Q: The target is a Zn-dependent protease with an MMP-like domain, from Actinomycetota.

Target sequence: MCPQRFDELVSDALDLVPDELAKAMDNVVVLVADRNAEEPELLGLYEGIALTERDSWYAAGSLPDTITIYRGALLDTCDTEAQVVEEVAITVIHEIAHHFGIDDERLHDLGWG

Starting nanobody, numbered sequentially along the chain: ELQLVESGGGLVQAGGSLTVSCAASGFTFSSYGMHWSRQAPGKERELVATIISDGITFYADTVKGRFTISRDNAKNTLYLQMNSLKPEDTAMYYCARREILDLGKFYWGQGTQVTVSG

A: Every structure and every effect on binding described here comes from computation, not from an experiment.

Q: Is D102→G, in the nanobody's CDR3, predicted to strengthen or weaken binding?

A: It is predicted to weaken it. D102 only grazes the target's L14 and V28, and the mutant has no reliable modelled placement, so contacts do not explain the loss. Glycine may make the loop too flexible. The starting design remains the template, meaning the best design so far, on which each mutant is built.

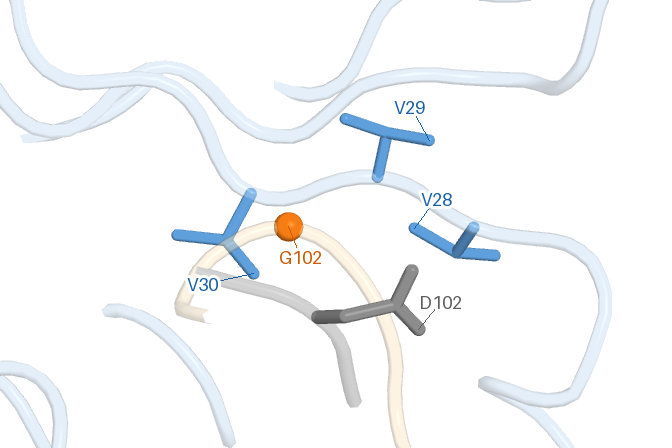
D102→G, with the old side chain in gray, the new residue in orange and target residues V28, V29 and V30 in blue. Dashes in these pictures mark polar contacts in a single prediction; the text follows the consensus of the predictions, so the two can differ.

Q: Does R98→Y, also in CDR3, represent an improvement in predicted binding?

A: No, a regression. R98 forms a salt bridge with the target's D15, rests against its L14 and hydrogen-bonds to that leucine's backbone. The tyrosine mutant cannot be placed with confidence. A neutral ring cannot replace the charge pairing, which probably contributes to the loss. R98 stays.

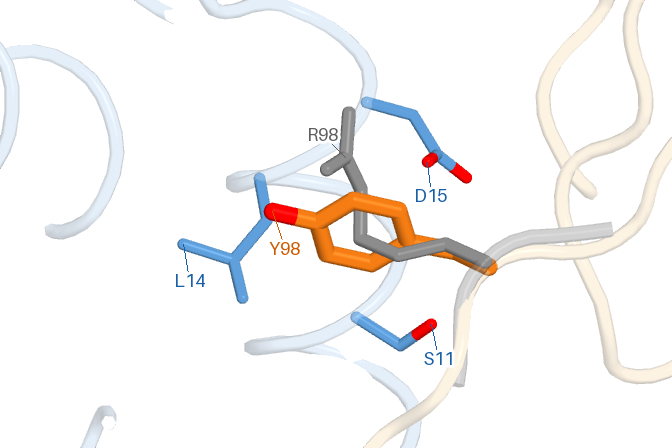
R98→Y laid onto the template's pose, with target residues S11, L14 and D15.

Q: Is the CDR3 mutant L101→V expected to outperform the template?

A: No, it underperforms. L101 touches the target's V10 and V30, and its backbone hydrogen-bonds to that of V30, in a strand. How the mutant sits is uncertain. Valine is still hydrophobic, but it is shorter and branches nearer the backbone, so it may fit this spot less well. Leucine is kept.

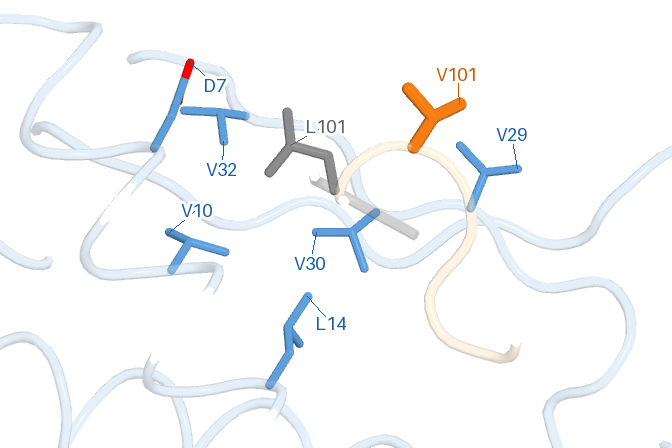
L101→V, with target residues including V10, L14 and V30.

Q: Is predicted binding gained or reduced with G33→H, in CDR1?

A: Reduced, so glycine stays. G33 lies just within reach of D12 and D15 on a target helix, and no dependable arrangement emerges with histidine. One reading is that the helix passes too close to leave room for a ring.

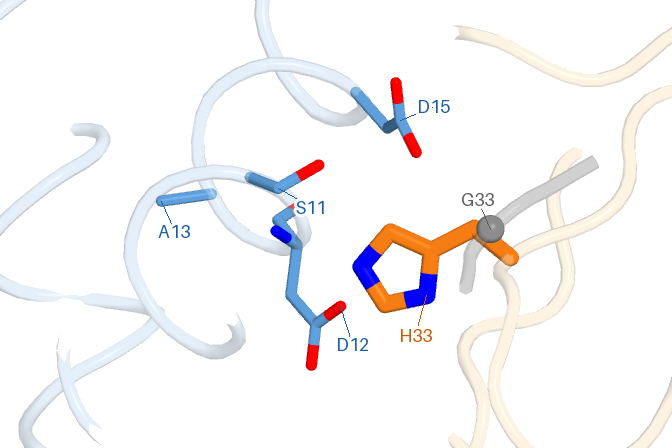
G33→H, with target residues S11, D12, A13 and D15.

Q: In CDR2, is I52→R predicted to strengthen or weaken binding?

A: To weaken it, and the template is unchanged. I52 makes a hydrophobic contact with the target's L16, while the arginine mutant has no clear docking position. The target's acidic D12 and D15 are nearby, but this position seems to need a nonpolar partner for L16 more than a positive charge.

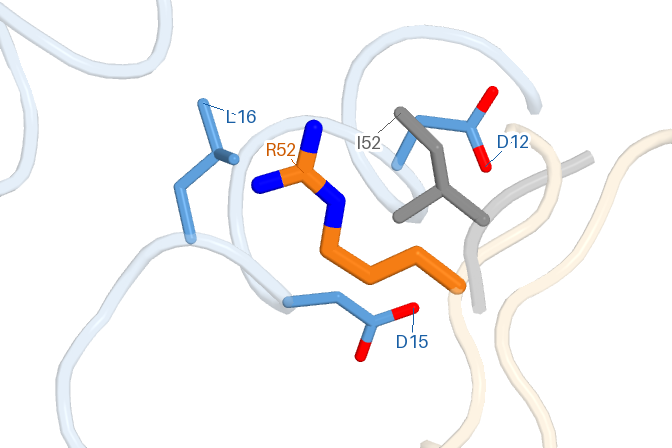
I52→R, with target residues D12, D15 and L16.

Q: Back in CDR1, does G33→K improve computed binding?

A: No, it is a step backward and is dropped. Lysine could in principle pair with the target's D12 or D15, which glycine only brushes, but the modelled complex is too uncertain to show such a pair. The long side chain may simply not fit.

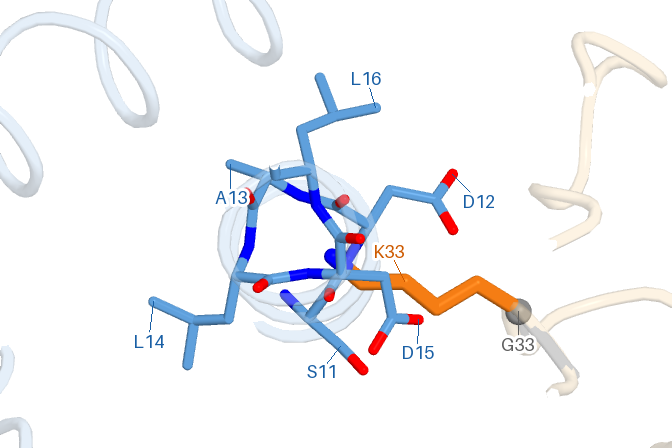
G33→K laid onto the template's pose, with target residues including D12, D15 and L16.

Q: Does G33→R outperform the template in the predictions?

A: No, it underperforms, and G33 is retained. Glycine's light contact with the target's D12 and D15 again gives way to an unresolved placement. With histidine, lysine and arginine all losing, crowding is a plausible common cause, whatever the appeal of opposite charges.

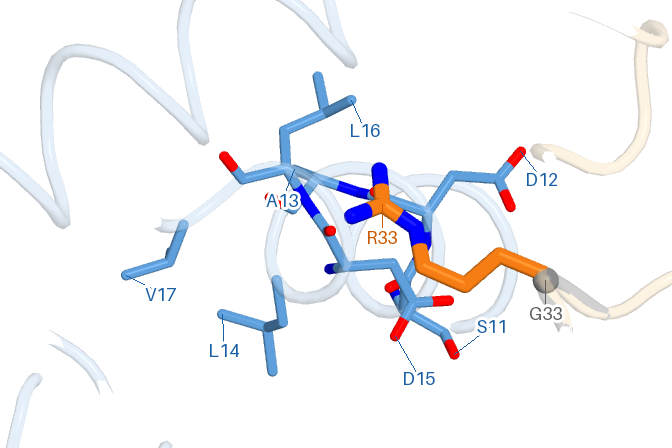
G33→R laid onto the template's pose, with target residues S11 through V17.

Q: Is modelled binding gained or reduced with S31→R, also in CDR1?

A: Neither; it is about the same. S31 sits against E8 on the target helix, and arginine keeps that contact while adding a salt bridge to E8. The cost of drawing two charges out of water and ordering a flexible side chain may cancel the benefit. The template keeps serine.

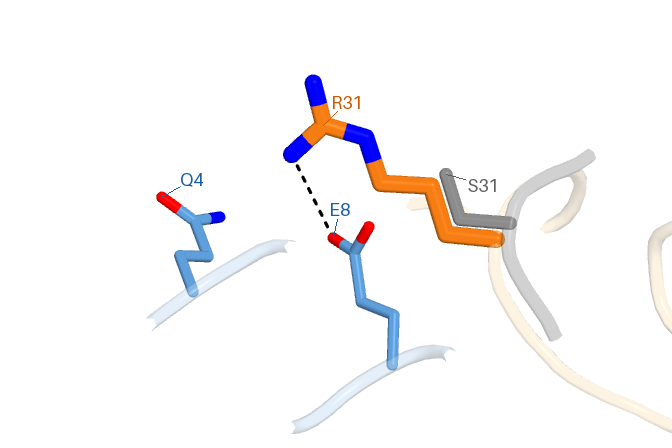
S31→R, with target residues Q4 and E8.

Q: Is I52→L, in CDR2, expected to strengthen or weaken binding?

A: It is expected to weaken it, so isoleucine stays. I52 leans on the target's L16, whereas the leucine mutant yields no trustworthy complex. The two side chains have the same size and similar hydrophobicity but branch at different carbons, which suggests that shape matters here.

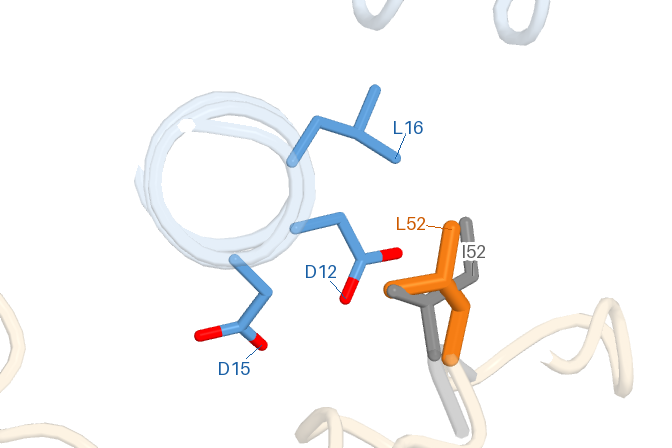
I52→L, with target residues D12, D15 and L16.

Q: Does G33→S, in CDR1, represent a predicted improvement?

A: No, a regression, and it is not carried forward. Even this small side chain leaves the binding geometry in doubt. Glycine makes little contact with the target's D12 and D15, so its value probably lies in permitting a close approach or a backbone shape that other residues resist.

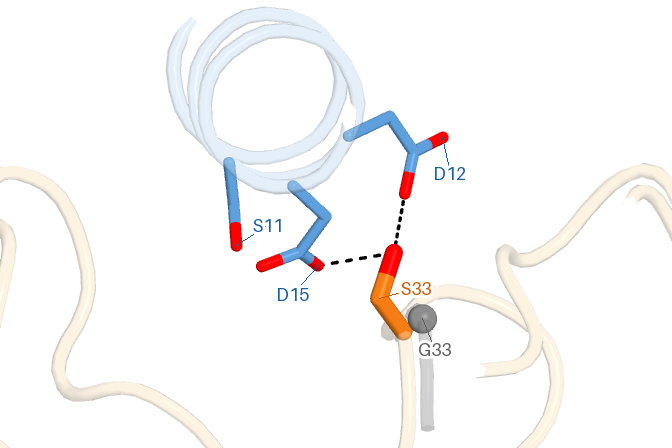
G33→S, with target residues S11, D12 and D15.

Q: Is the CDR2 mutant I52→N predicted to outperform the template?

A: No, it underperforms. Asparagine puts a polar amide where isoleucine meets the target's L16, and the mutant's contacts cannot be read reliably. Together with arginine and leucine, it points to a need for both hydrophobicity and isoleucine's particular shape. The template is still the starting design.

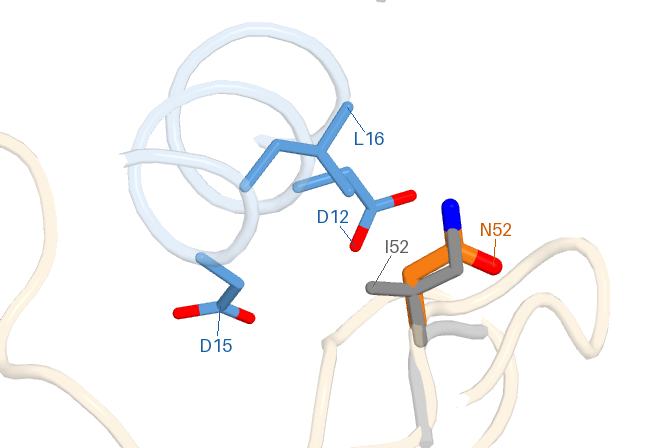
I52→N, with target residues D12, D15 and L16.

Q: Is predicted binding gained or reduced with D102→W, in CDR3?

A: Gained. Where aspartate only skims the target's L14 and V28, tryptophan lies against its strand residues V28 and V29 and its loop residues N27 and P64. The nanobody's L101 loses its packing against the target's V10 and V30, but covering this largely nonpolar patch with a broad ring apparently more than compensates. W102 joins the template.

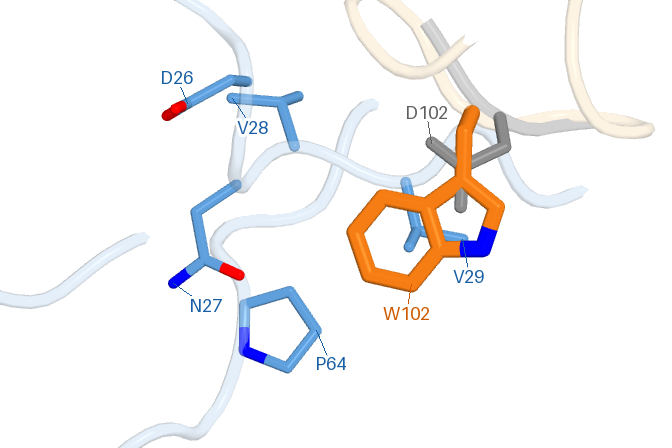
D102→W, with target residues D26, N27, V28, V29 and P64.

Q: Is D54→I, in CDR2, predicted to strengthen or weaken binding?

A: To strengthen it. D54 has only marginal contact with the target's D12, another acid. I54 makes a backbone hydrogen bond to D12 and reaches the target's helical residues A82 and V85. The gain plausibly combines new hydrophobic contact with relief from charge repulsion. The template now carries I54 and W102.

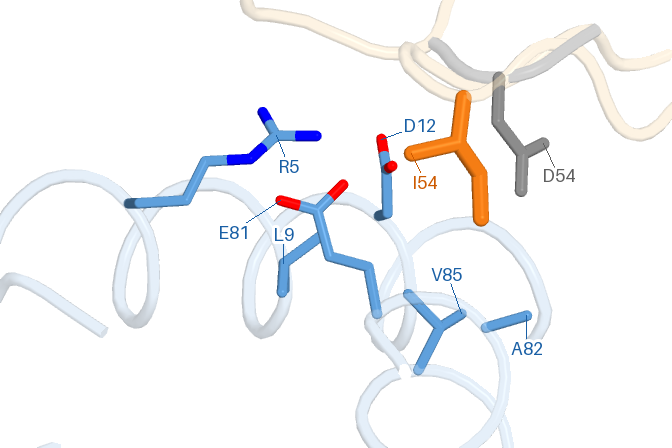
D54→I, with target residues including D12, A82 and V85.

Q: At the same position, does I54→Y improve modelled binding?

A: No, it is a large regression. Tyrosine still contacts the target's A82 and V85, but the backbone hydrogen bond to its D12 disappears. The bigger ring may push CDR2 out of position, so touching the same nonpolar residues is not enough. I54 stays.

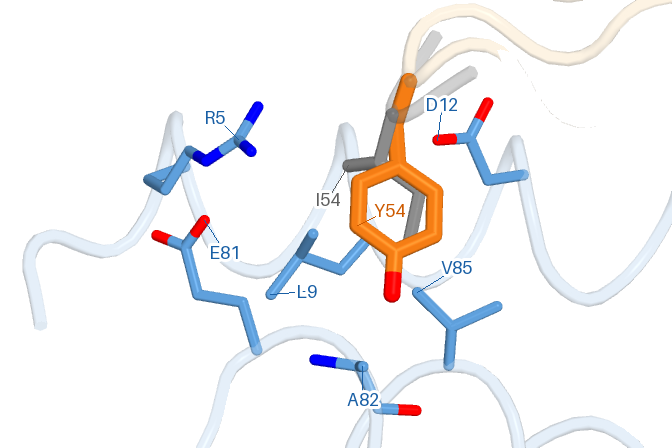
I54→Y, with target residues including D12, A82 and V85.

Q: Is G104→Y, in CDR3, expected to outperform the template?

A: No, they perform alike. Glycine scarcely meets the target's A22 and M25, while tyrosine settles against its A22 and K23. Meanwhile the nanobody's neighboring L103 loses contact with the target's L14 and V17. This looks like one patch of contact traded for another, and G104 is kept.

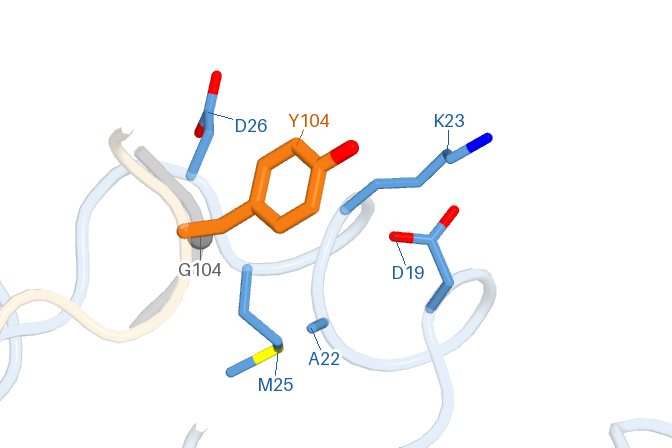
G104→Y, with target residues including A22, K23 and M25.

Q: Is computed binding gained or reduced with F58→L, in CDR2?

A: Gained. F58 touches the target's L16 in the starting design but has no consistent target contact in the current template. Leucine restores the contact with L16, perhaps because a smaller, more adaptable side chain fits there better than a rigid ring. L58 joins I54 and W102 in the template.

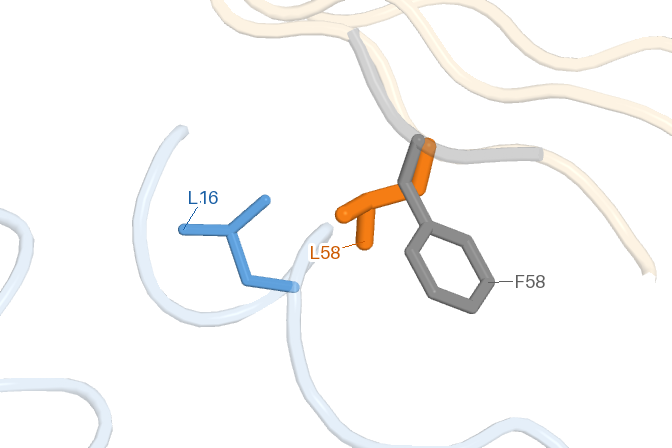
F58→L, with target residue L16.

Q: Is R98→H, in CDR3, predicted to strengthen or weaken binding?

A: It is predicted to weaken it greatly. In this template, R98 hydrogen-bonds to the backbone and side chain of the target's S11, lies against its L14 and forms a salt bridge with its D15. The mutant finds no convincing placement. Histidine is shorter and mostly neutral, so, like tyrosine, it probably cannot supply arginine's combination of reach and charge. R98 remains.

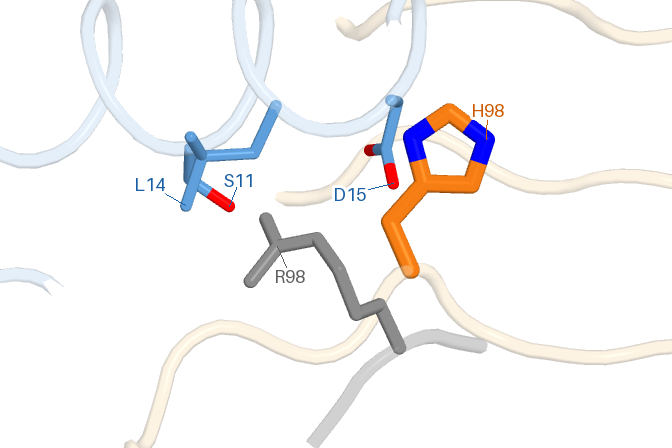
R98→H laid onto the template's pose, with target residues S11, L14 and D15.

Q: Does I56→L, in CDR2, represent an improvement in predicted binding?

A: No, it is neither better nor worse, and I56 stays. Both side chains make only glancing contact with the target's L16. The same substitution is costly at nanobody position 52, which suggests that branching matters more where a residue presses closely on the target.

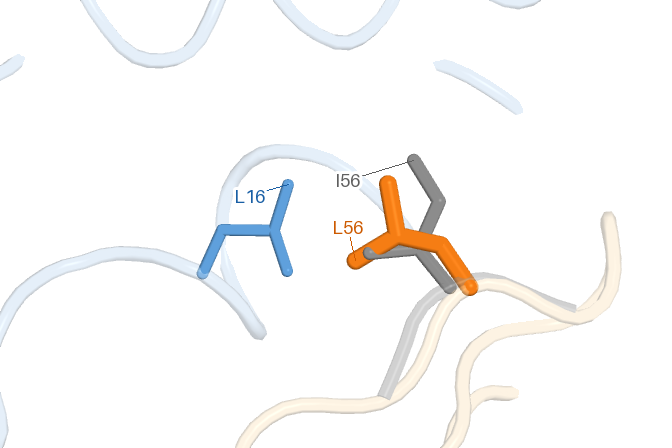
I56→L, with target residue L16.

Q: Does S53→R, also in CDR2, outperform the template in the predictions?

A: No, it underperforms. S53 hydrogen-bonds to the target's D12 through both its backbone and its hydroxyl. Arginine instead lies against D12 and forms a salt bridge with it, but comes close to the target's positively charged R5. The nanobody's I54 also loses its backbone bond to D12, and its S31 loses both packing and a hydrogen bond with the target's E8. The salt bridge seems a poor exchange for that network, so serine is kept.

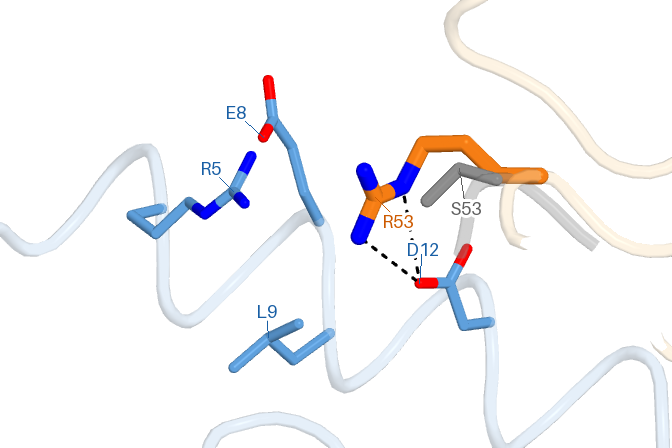
S53→R, with target residues R5, E8, L9 and D12.

Q: Which design ranks best overall?

A: The one carrying D54→I, F58→L and D102→W. Its predicted binding is far better than that of the starting design, although confidence in its modelled interface is moderate.

Its sequence: ELQLVESGGGLVQAGGSLTVSCAASGFTFSSYGMHWSRQAPGKERELVATIISIGITLYADTVKGRFTISRDNAKNTLYLQMNSLKPEDTAMYYCARREILWLGKFYWGQGTQVTVSG

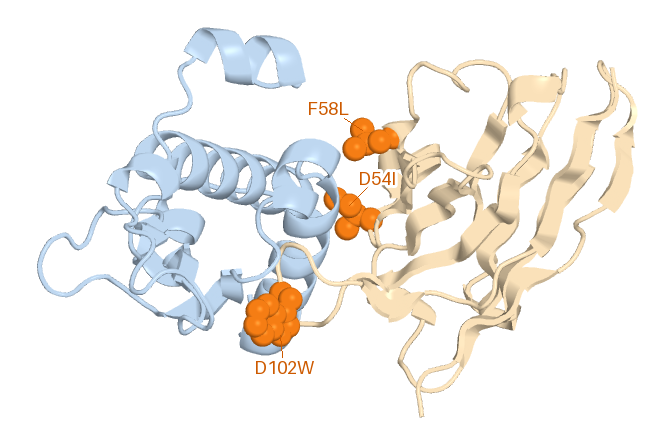
The whole final complex, with the target in pale blue, the nanobody in pale orange and the side chains that differ from the start as orange spheres.

Q: What does this target want from a binder?

A: The predictions favor closely fitted polar partners along the target's acidic helix. The nanobody's S31 meets E8, its S53 and the backbone of I54 bond to D12, and its H35, R98 and the backbone of G33 engage D15. Among the residues compared, position 98 does best with long, positive arginine, position 53 with small, hydrogen-bonding serine, and position 33 with no side chain.

Around these, they favor hydrophobic side chains of the right shape: I52 and L58 against the target's L16, I54 against its A82 and V85, and a broad W102 ring over its N27, V28, V29 and P64. In CDR3, L101 and L103 pair backbones with the target strand at V30 and V28, and the L103 side chain covers the target's L14, V17, M25 and V28.

The predictions disfavor adding a side chain at nanobody position 33, replacing I52 or R98, shortening L101, and putting tyrosine at 54 or glycine at 102. They also give no reward for adding positive charge merely because the helix is acidic: arginine makes little difference at 31 and is costly at 33, 52 and 53.